Q: What is the target, and where does the binder sit?

A: It is a Paenibacillus C40 family peptidase, possibly a single domain. The site spans helix, strand and loop residues, mixing hydrophobic and charged side chains. Every structure and binding outcome here is computed, not measured.

Q: The target sequence is: MNTRALISYAKRYVGIQYRYDNPPIRFDCSSFVRHVFAKQGIRLPRTVLNQATVGMETQTDSLRVADLLFFYVKDKHPTDDIPGHVGIYAGKRQMIHCIPTSNIFLTSIDKPHWRRTFLFARTIYDDS

The starting 64-residue minibinder is: QRLRVDFMVRVDGFYILAPRPEGGRPVPVRVLLPSGEVVDLEARALDPAALQRIVEEARRRAAQ

Predicted structure:
């Protein structure tokens, strides 16, 4: 997996550039992640829950570019430890993620909301 | 209340969430059922056979 190319592609979707290049593609958080990884030939499942079951667990002090970051969403599941949102780690304590519908942001994971809701990360390996 | 999740797998439509096992001690396990219900239990291992037993126990508790 070429993580630089993956992140470069994902960044094309941030803000105004995304709206010009890709109307009417509709993304939620996990479908955006799936789309970005598919560009690198890596097939991910459709849903947040299923994406949380792939790859290898990664500790928060060891995040790598292209790691998937999982967060809980208040009132989406019965408990606050079940993943409800996913983003792609872009390095420098930032992630690229989609907030439905199709709003893609480059966001600091150190902002209070994201720090408070963070659950775990997963490293996706393209082993061949 | 909030479980540290180092391990998450899907078995028969159930999602099993757990911290990494350490030192052979029982591991707190949270199971999300296909219904959306959550069952809390403990396990001593998270190998494939143990995961099947976890699903069976969660199914049994949800039926009560």
């Amino acid at each position: 997996m070429n993580t630089r190319a993956l992140i470069s592609y994902a960044k094309r979707y941030v803000g105004i550039q995304y709206r010009y290049d890709n109307p009417p593609i509709r993304f939620d958080c996990s479908s955006f992640v799936r789309h970005v990884f598919a560009k690198q030939g890596i097939r991910l499942p459709r849903t947040v829950l299923n994406q949380a079951t792939v790859g290898m667990e990664t500790q928060t002090d060891s995040l790598r570019v292209a790691d998937l970051l999982f967060f809980y969403v208040k009132d989406k599941h019965p408990t606050d430890d079940i993943p409800g949102h996913v983003g792609i780690y872009a390095g420098k304590r930032q992630m690229i993620h989609c907030i439905p519908t199709s709003n893609i942001f480059l966001t600091s994971i150190d902002k209070p909301h994201w720090r408070r809701t963070f659950l775990f990360a997963r490293t996706i390996y393209d082993d061949s | 209340q909030r479980l540290r999740v180092d391990f998450m797998v899907r078995v028969d439509g159930f999602y099993i969430l757990a911290p990494r096992p350490e030192g052979g001690r029982p591991v707190p396990v949270r199971v999300l059922l296909p219904s959306g219900e959550v069952v809390d239990l403990e396990a001593r291992a998270l190998d494939p056979a143990a995961l099947q037993r976890i699903v069976e126990e969660a199914r049994r508790r949800a039926a009560q």

With arginine in place of the binder's Val5, isoleucine in place of Leu17 and phenylalanine in place of Leu32, does it bind more or less avidly?

A: Far less avidly, predictions suggest, with no reliable placement. Loop residue Val5 rests on target Phe120, while strand residues Leu17 and Leu32 meet target Ile82. Added charge or altered shape may spoil these hydrophobic fits. The starting design remains the template, the best so far, on which each round builds.

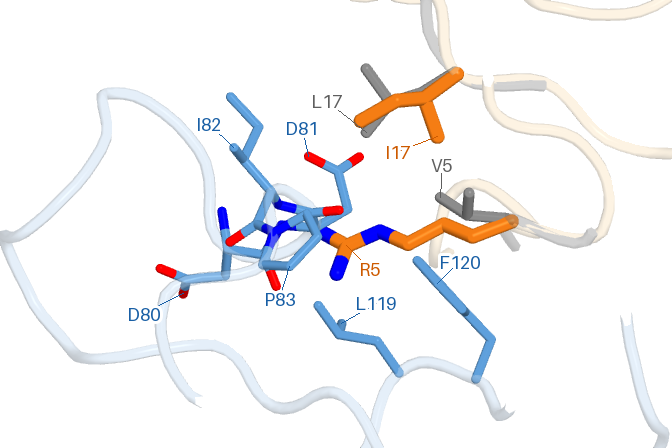
Arginine in place of Val5 and isoleucine in place of Leu17 are overlaid on the template pose, old side chains gray, new orange, and target residues including Ile82 and Phe120 blue. In every panel, a dashed line is a polar contact in that particular model; a bond that most other predictions lack is treated as absent in the text.

Q: What is isoleucine in place of Phe7 likely to do to binding?

A: Likely enhance it, by prediction, so this becomes the template. Phe7, on the first strand, only grazes target Arg122, and isoleucine makes no lasting contact, so the contacts don't explain the gain.

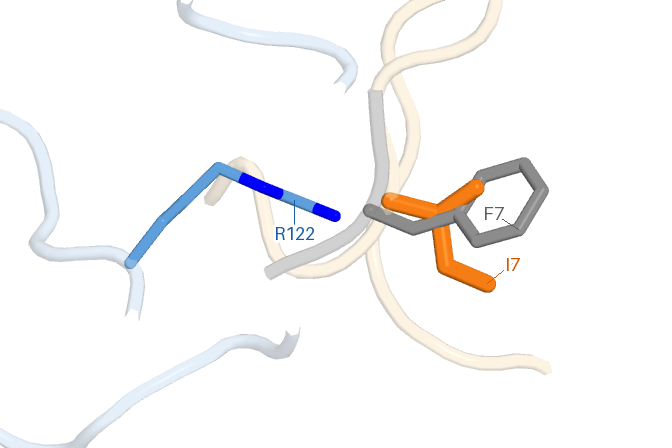
Isoleucine in place of Phe7 appears with target Arg122.

Q: How do phenylalanine in place of Arg2 and tyrosine in place of Arg10 change affinity?

A: They probably lower it sharply, as no dependable complex is predicted. Arg10 only brushes the target, but loop residue Arg2 lies against target Asp80 and Asp81 and hydrogen-bonds to the target's Arg116 backbone. Phenylalanine cannot supply that bond, though neither change is tested alone.

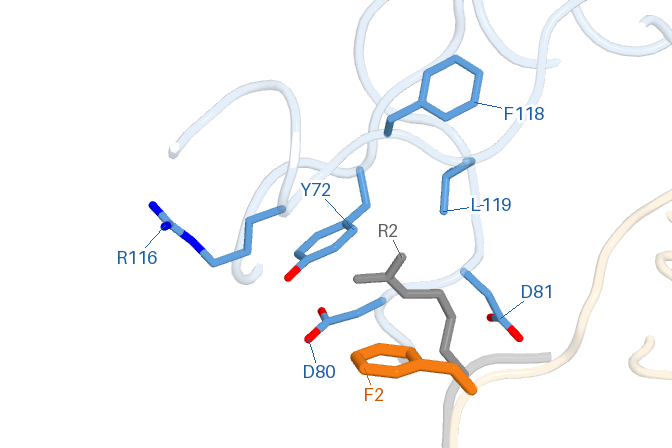
Phenylalanine in place of Arg2 appears with target Asp80, Asp81 and Arg116.

Q: With tyrosine in place of Val5 and valine in place of Leu32, is binding more or less avid?

A: Much less avid, it seems from modelling, which finds no convincing pose. Tyrosine may crowd target Phe120, or the shorter valine may fall short of target Leu49 and Ile82, which Leu32 reaches.

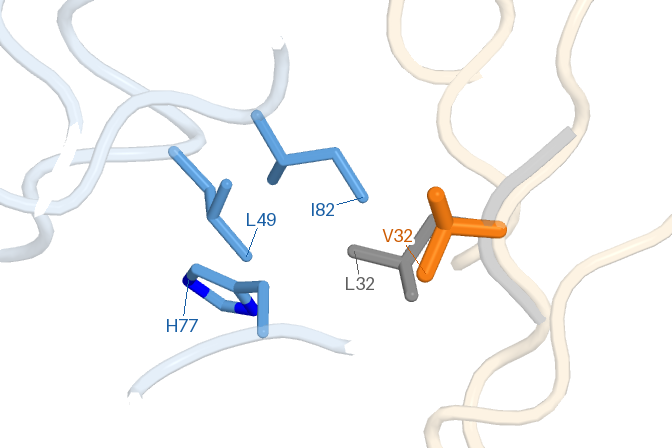
Valine in place of Leu32 is overlaid on the template pose near target Leu49 and Ile82.

Q: What are tyrosine in place of Leu3, histidine in place of Arg10 and threonine in place of Leu17 likely to do?

A: Greatly diminish predicted binding, leaving the placement uncertain. Leu3's backbone hydrogen-bonds to target Asp81, and Leu17 covers target Ile82. Small, polar threonine may cover it poorly, but the blame cannot be apportioned.

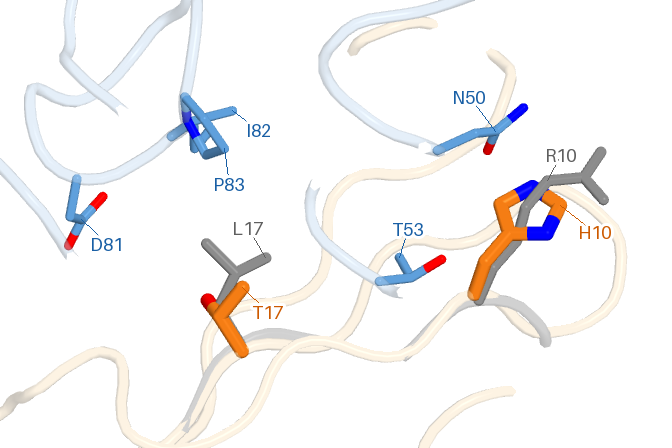
Histidine in place of Arg10 and threonine in place of Leu17 are overlaid on the template pose near target Asn50 and Ile82.

Q: How do phenylalanine in place of Val5, tyrosine in place of Ile7 and isoleucine in place of Val38 change affinity?

A: Computed affinity drops steeply, and no trustworthy arrangement emerges. Every side chain grows, so crowding is plausible where Val5 meets target Phe120 or where Val38, on the fourth strand, meets target Pro78.

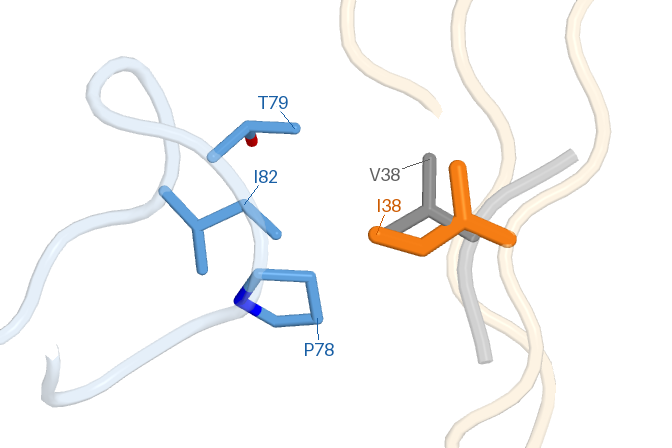
Isoleucine in place of Val38 appears with target Pro78, Thr79 and Ile82.

Q: After isoleucine in place of Val5 and glutamine in place of Arg30, does it bind more or less avidly?

A: Less avidly, the prediction suggests. Isoleucine keeps target Phe120 and also touches target Asp81. On the third strand, glutamine hydrogen-bonds to target Thr79 and Asp81 but forfeits Arg30's salt bridge to that aspartate. Losing the charge pairing may be the cost, although isoleucine could contribute.

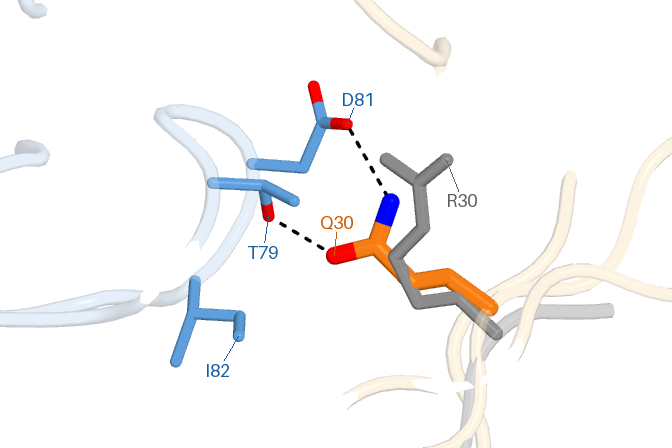
Glutamine in place of Arg30 appears with target Thr79 and Asp81.

Q: What are phenylalanine in place of Met8 and valine in place of Pro26 likely to do?

A: Likely enhance binding, as modelled, and both join the template. On the first strand, Phe8 keeps methionine's contacts with target Leu49, Ala52, Thr53 and Pro83, adds target Phe120, and forms a backbone hydrogen bond to target Arg122. The rigid ring plausibly fills this largely hydrophobic patch better. Loop position 26 has no persistent contact before or after, but an indirect effect remains possible.

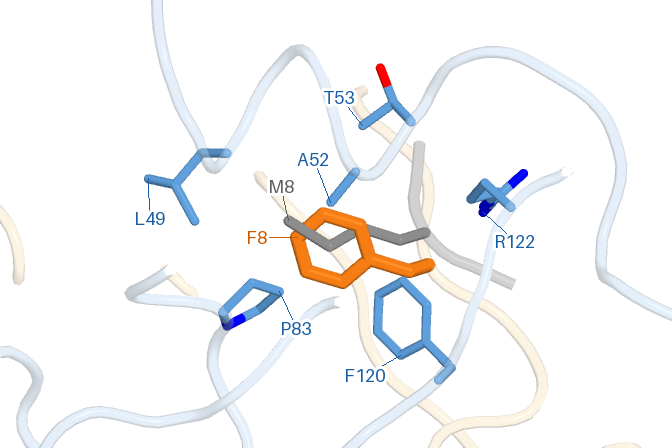
Phenylalanine in place of Met8 appears with target Leu49, Pro83, Phe120 and Arg122.

Q: How do methionine in place of Tyr15 and alanine in place of Val38 change affinity?

A: They probably lower it greatly, with no secure fit predicted. Tyr15, on the second strand, lies against target Leu49 and Thr53 and hydrogen-bonds to target Asn50. Methionine lacks its ring and hydroxyl, while alanine offers target Pro78 less surface. Either loss could matter.

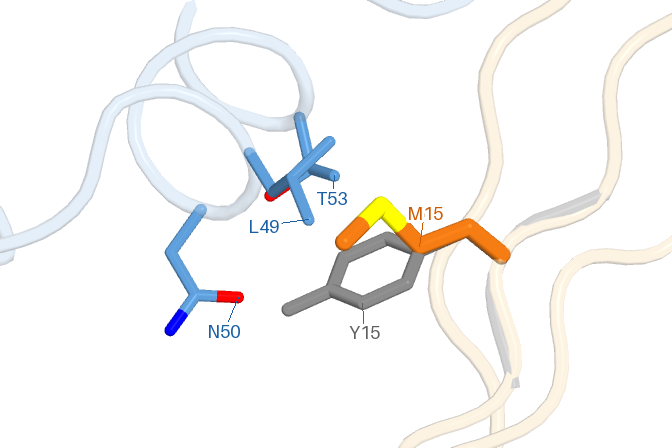
Methionine in place of Tyr15 is overlaid on the template pose near target Leu49, Asn50 and Thr53.

Q: With arginine in place of Tyr15 and asparagine in place of Arg20, is binding more or less avid?

A: Far less avid in the prediction, which cannot place the binder reliably. Arginine would bring charge beside the target's nonpolar Leu49, and neutral asparagine cannot keep loop residue Arg20's salt bridge to target Glu57.

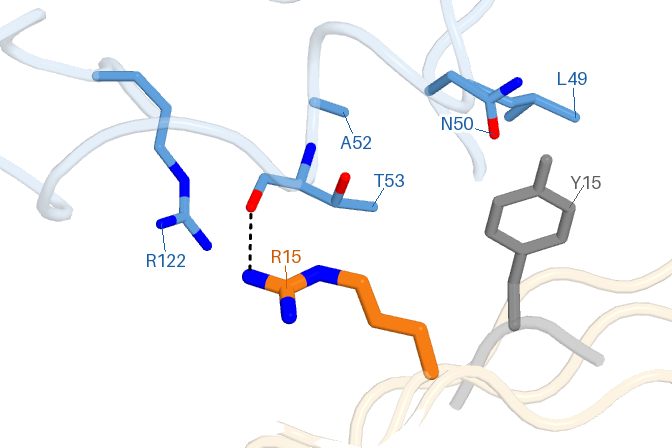
Arginine in place of Tyr15 appears with target Leu49, Asn50 and Thr53.

Q: What are histidine in place of Leu3, lysine in place of Phe8 and tryptophan in place of Tyr15 likely to do?

A: Severely diminish expected binding, with no credible complex. Lysine would put a charge into Phe8's hydrophobic patch, and tryptophan may not reproduce tyrosine's bond to target Asn50. Histidine's share is unknown.

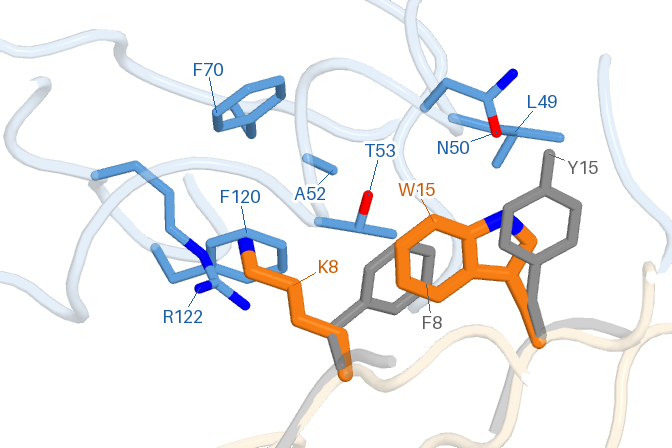
Lysine in place of Phe8 and tryptophan in place of Tyr15 are overlaid on the template pose near target Leu49, Asn50 and Phe120.

Q: How does leucine in place of Tyr15 change affinity?

A: It lowers predicted affinity greatly. Leucine retains target Leu49 but loses target Thr53 and the hydrogen bond to target Asn50. Elsewhere, Arg2 loses a bond to the target's Phe118 backbone, and Leu32 trades target Leu49 for Pro78. This isolated change suggests that hydrophobicity alone cannot replace tyrosine's reach and polar tip.

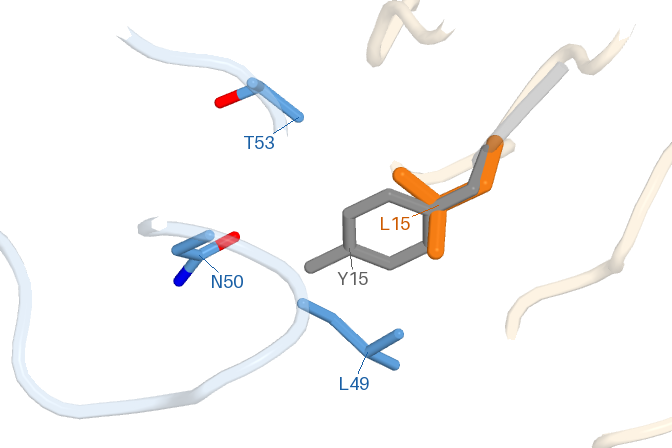
Leucine in place of Tyr15 appears with target Leu49, Asn50 and Thr53.

Q: After arginine in place of Glu22, does it bind more or less avidly?

A: Apparently neither; modelled binding looks about the same, and the template stays. Neither residue engages the target steadily from this loop, which may be why reversing the charge matters little.

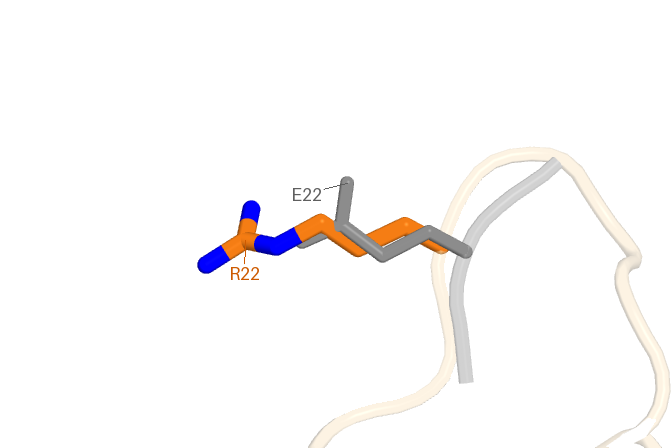
Arginine in place of Glu22 appears with no target residue near enough to draw.

Q: What is lysine in place of Arg10 likely to do?

A: Likely nothing much to predicted binding, so Arg10 stays. In the current template this first-strand arginine hydrogen-bonds to target Asn50, and lysine, also a positively charged donor, does the same.

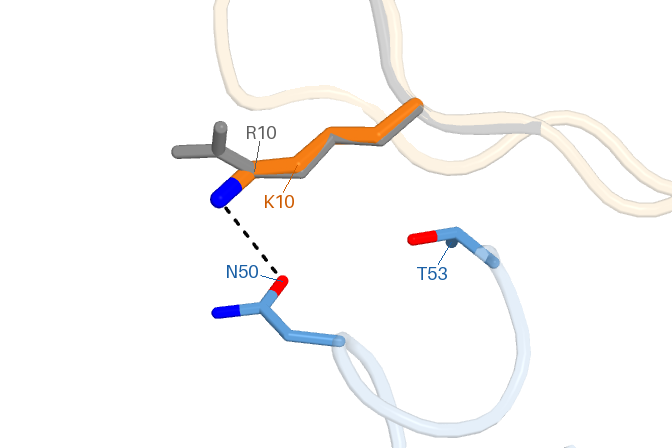
Lysine in place of Arg10 appears with target Asn50 and Thr53.

Q: How do arginine in place of Val9, methionine in place of Phe14 and alanine in place of Val55 change affinity?

A: They probably raise it, by computation, and all enter the template. Val9, on the first strand, only skims target Thr53, whereas Arg9 forms a salt bridge with target Glu57, despite the target's positive Arg122 nearby. The binder's Arg20 gives up its bridge to that glutamate, and its Asp6 no longer sits near that like charge. Better charge matching may explain the gain, but positions 14 and 55, though without steady contacts, could act through the fold.

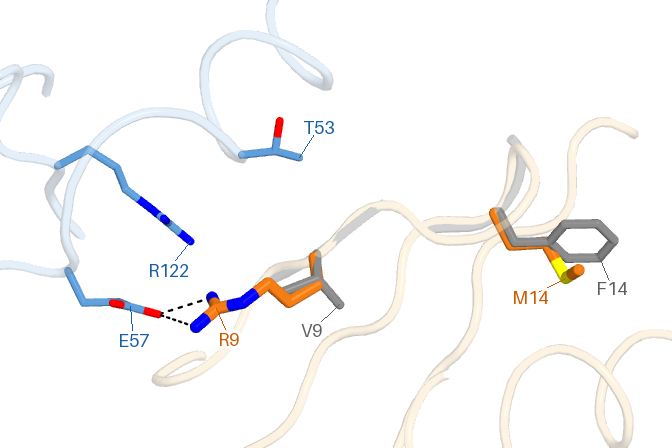
Arginine in place of Val9 and methionine in place of Phe14 appear with target Thr53, Glu57 and Arg122.

Q: With methionine in place of Leu3, is binding more or less avid?

A: Less avid, the model suggests, so Leu3 stays. Methionine keeps this loop's backbone hydrogen bond to target Asp81 and also leans against that residue, so the contacts leave the decline unexplained.

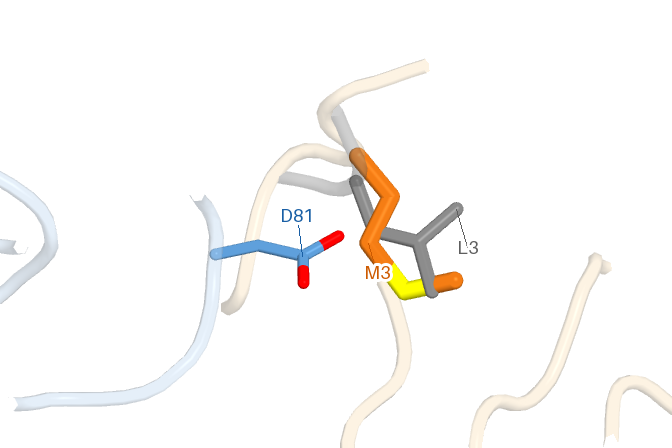
Methionine in place of Leu3 appears with target Asp81.

Q: What is isoleucine in place of Leu3 likely to do?

A: Likely nothing; predicted binding is about level, and the template stands. Isoleucine keeps the backbone bond and adds the same contact with target Asp81 as methionine, so extra contact need not mean improvement.

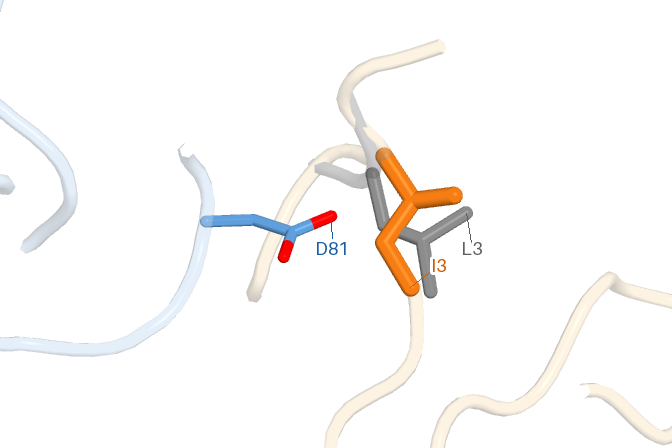
Isoleucine in place of Leu3 appears with target Asp81.

Q: Which design comes out best?

A: The one carrying Ile7, Phe8, Arg9, Met14, Val26 and Ala55, predicted to bind far better than the start, with a confidently modelled interface: QRLRVDIFRRVDGMYILAPRPEGGRVVPVRVLLPSGEVVDLEARALDPAALQRIAEEARRRAAQ

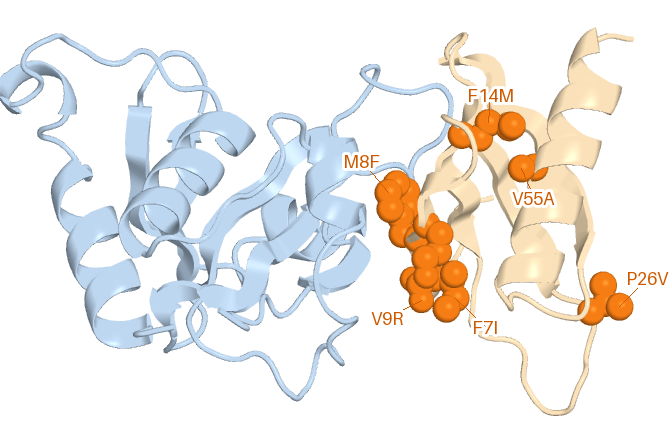
The final complex shows the target pale blue, the binder pale orange and the side chains that differ from the start as orange spheres.

Q: What does this target want from a binder?

A: The predictions favor an aromatic centre: Phe8 against target Leu49, Ala52, Thr53, Pro83 and Phe120, and Tyr15 combining ring contact with a hydrogen bond to target Asn50. Around it they favor arginines facing acids, with Arg2 by target Asp80 and Asp81, Arg30 paired with target Asp81, and Arg9 with target Glu57. Aliphatic Val5, Leu17, Leu32 and Val38 cover the target's Phe120, Ile82, Leu49 and Pro78, while Leu3 supplies a backbone bond.

They argue most directly against leucine at binder position 15 and, less strongly, methionine at 3. They also disfavor charge in the hydrophobic contacts, resizing those aliphatic residues, and removing Arg2 or Arg30, though that evidence, like the support for Phe8 and Arg9, comes from combined changes.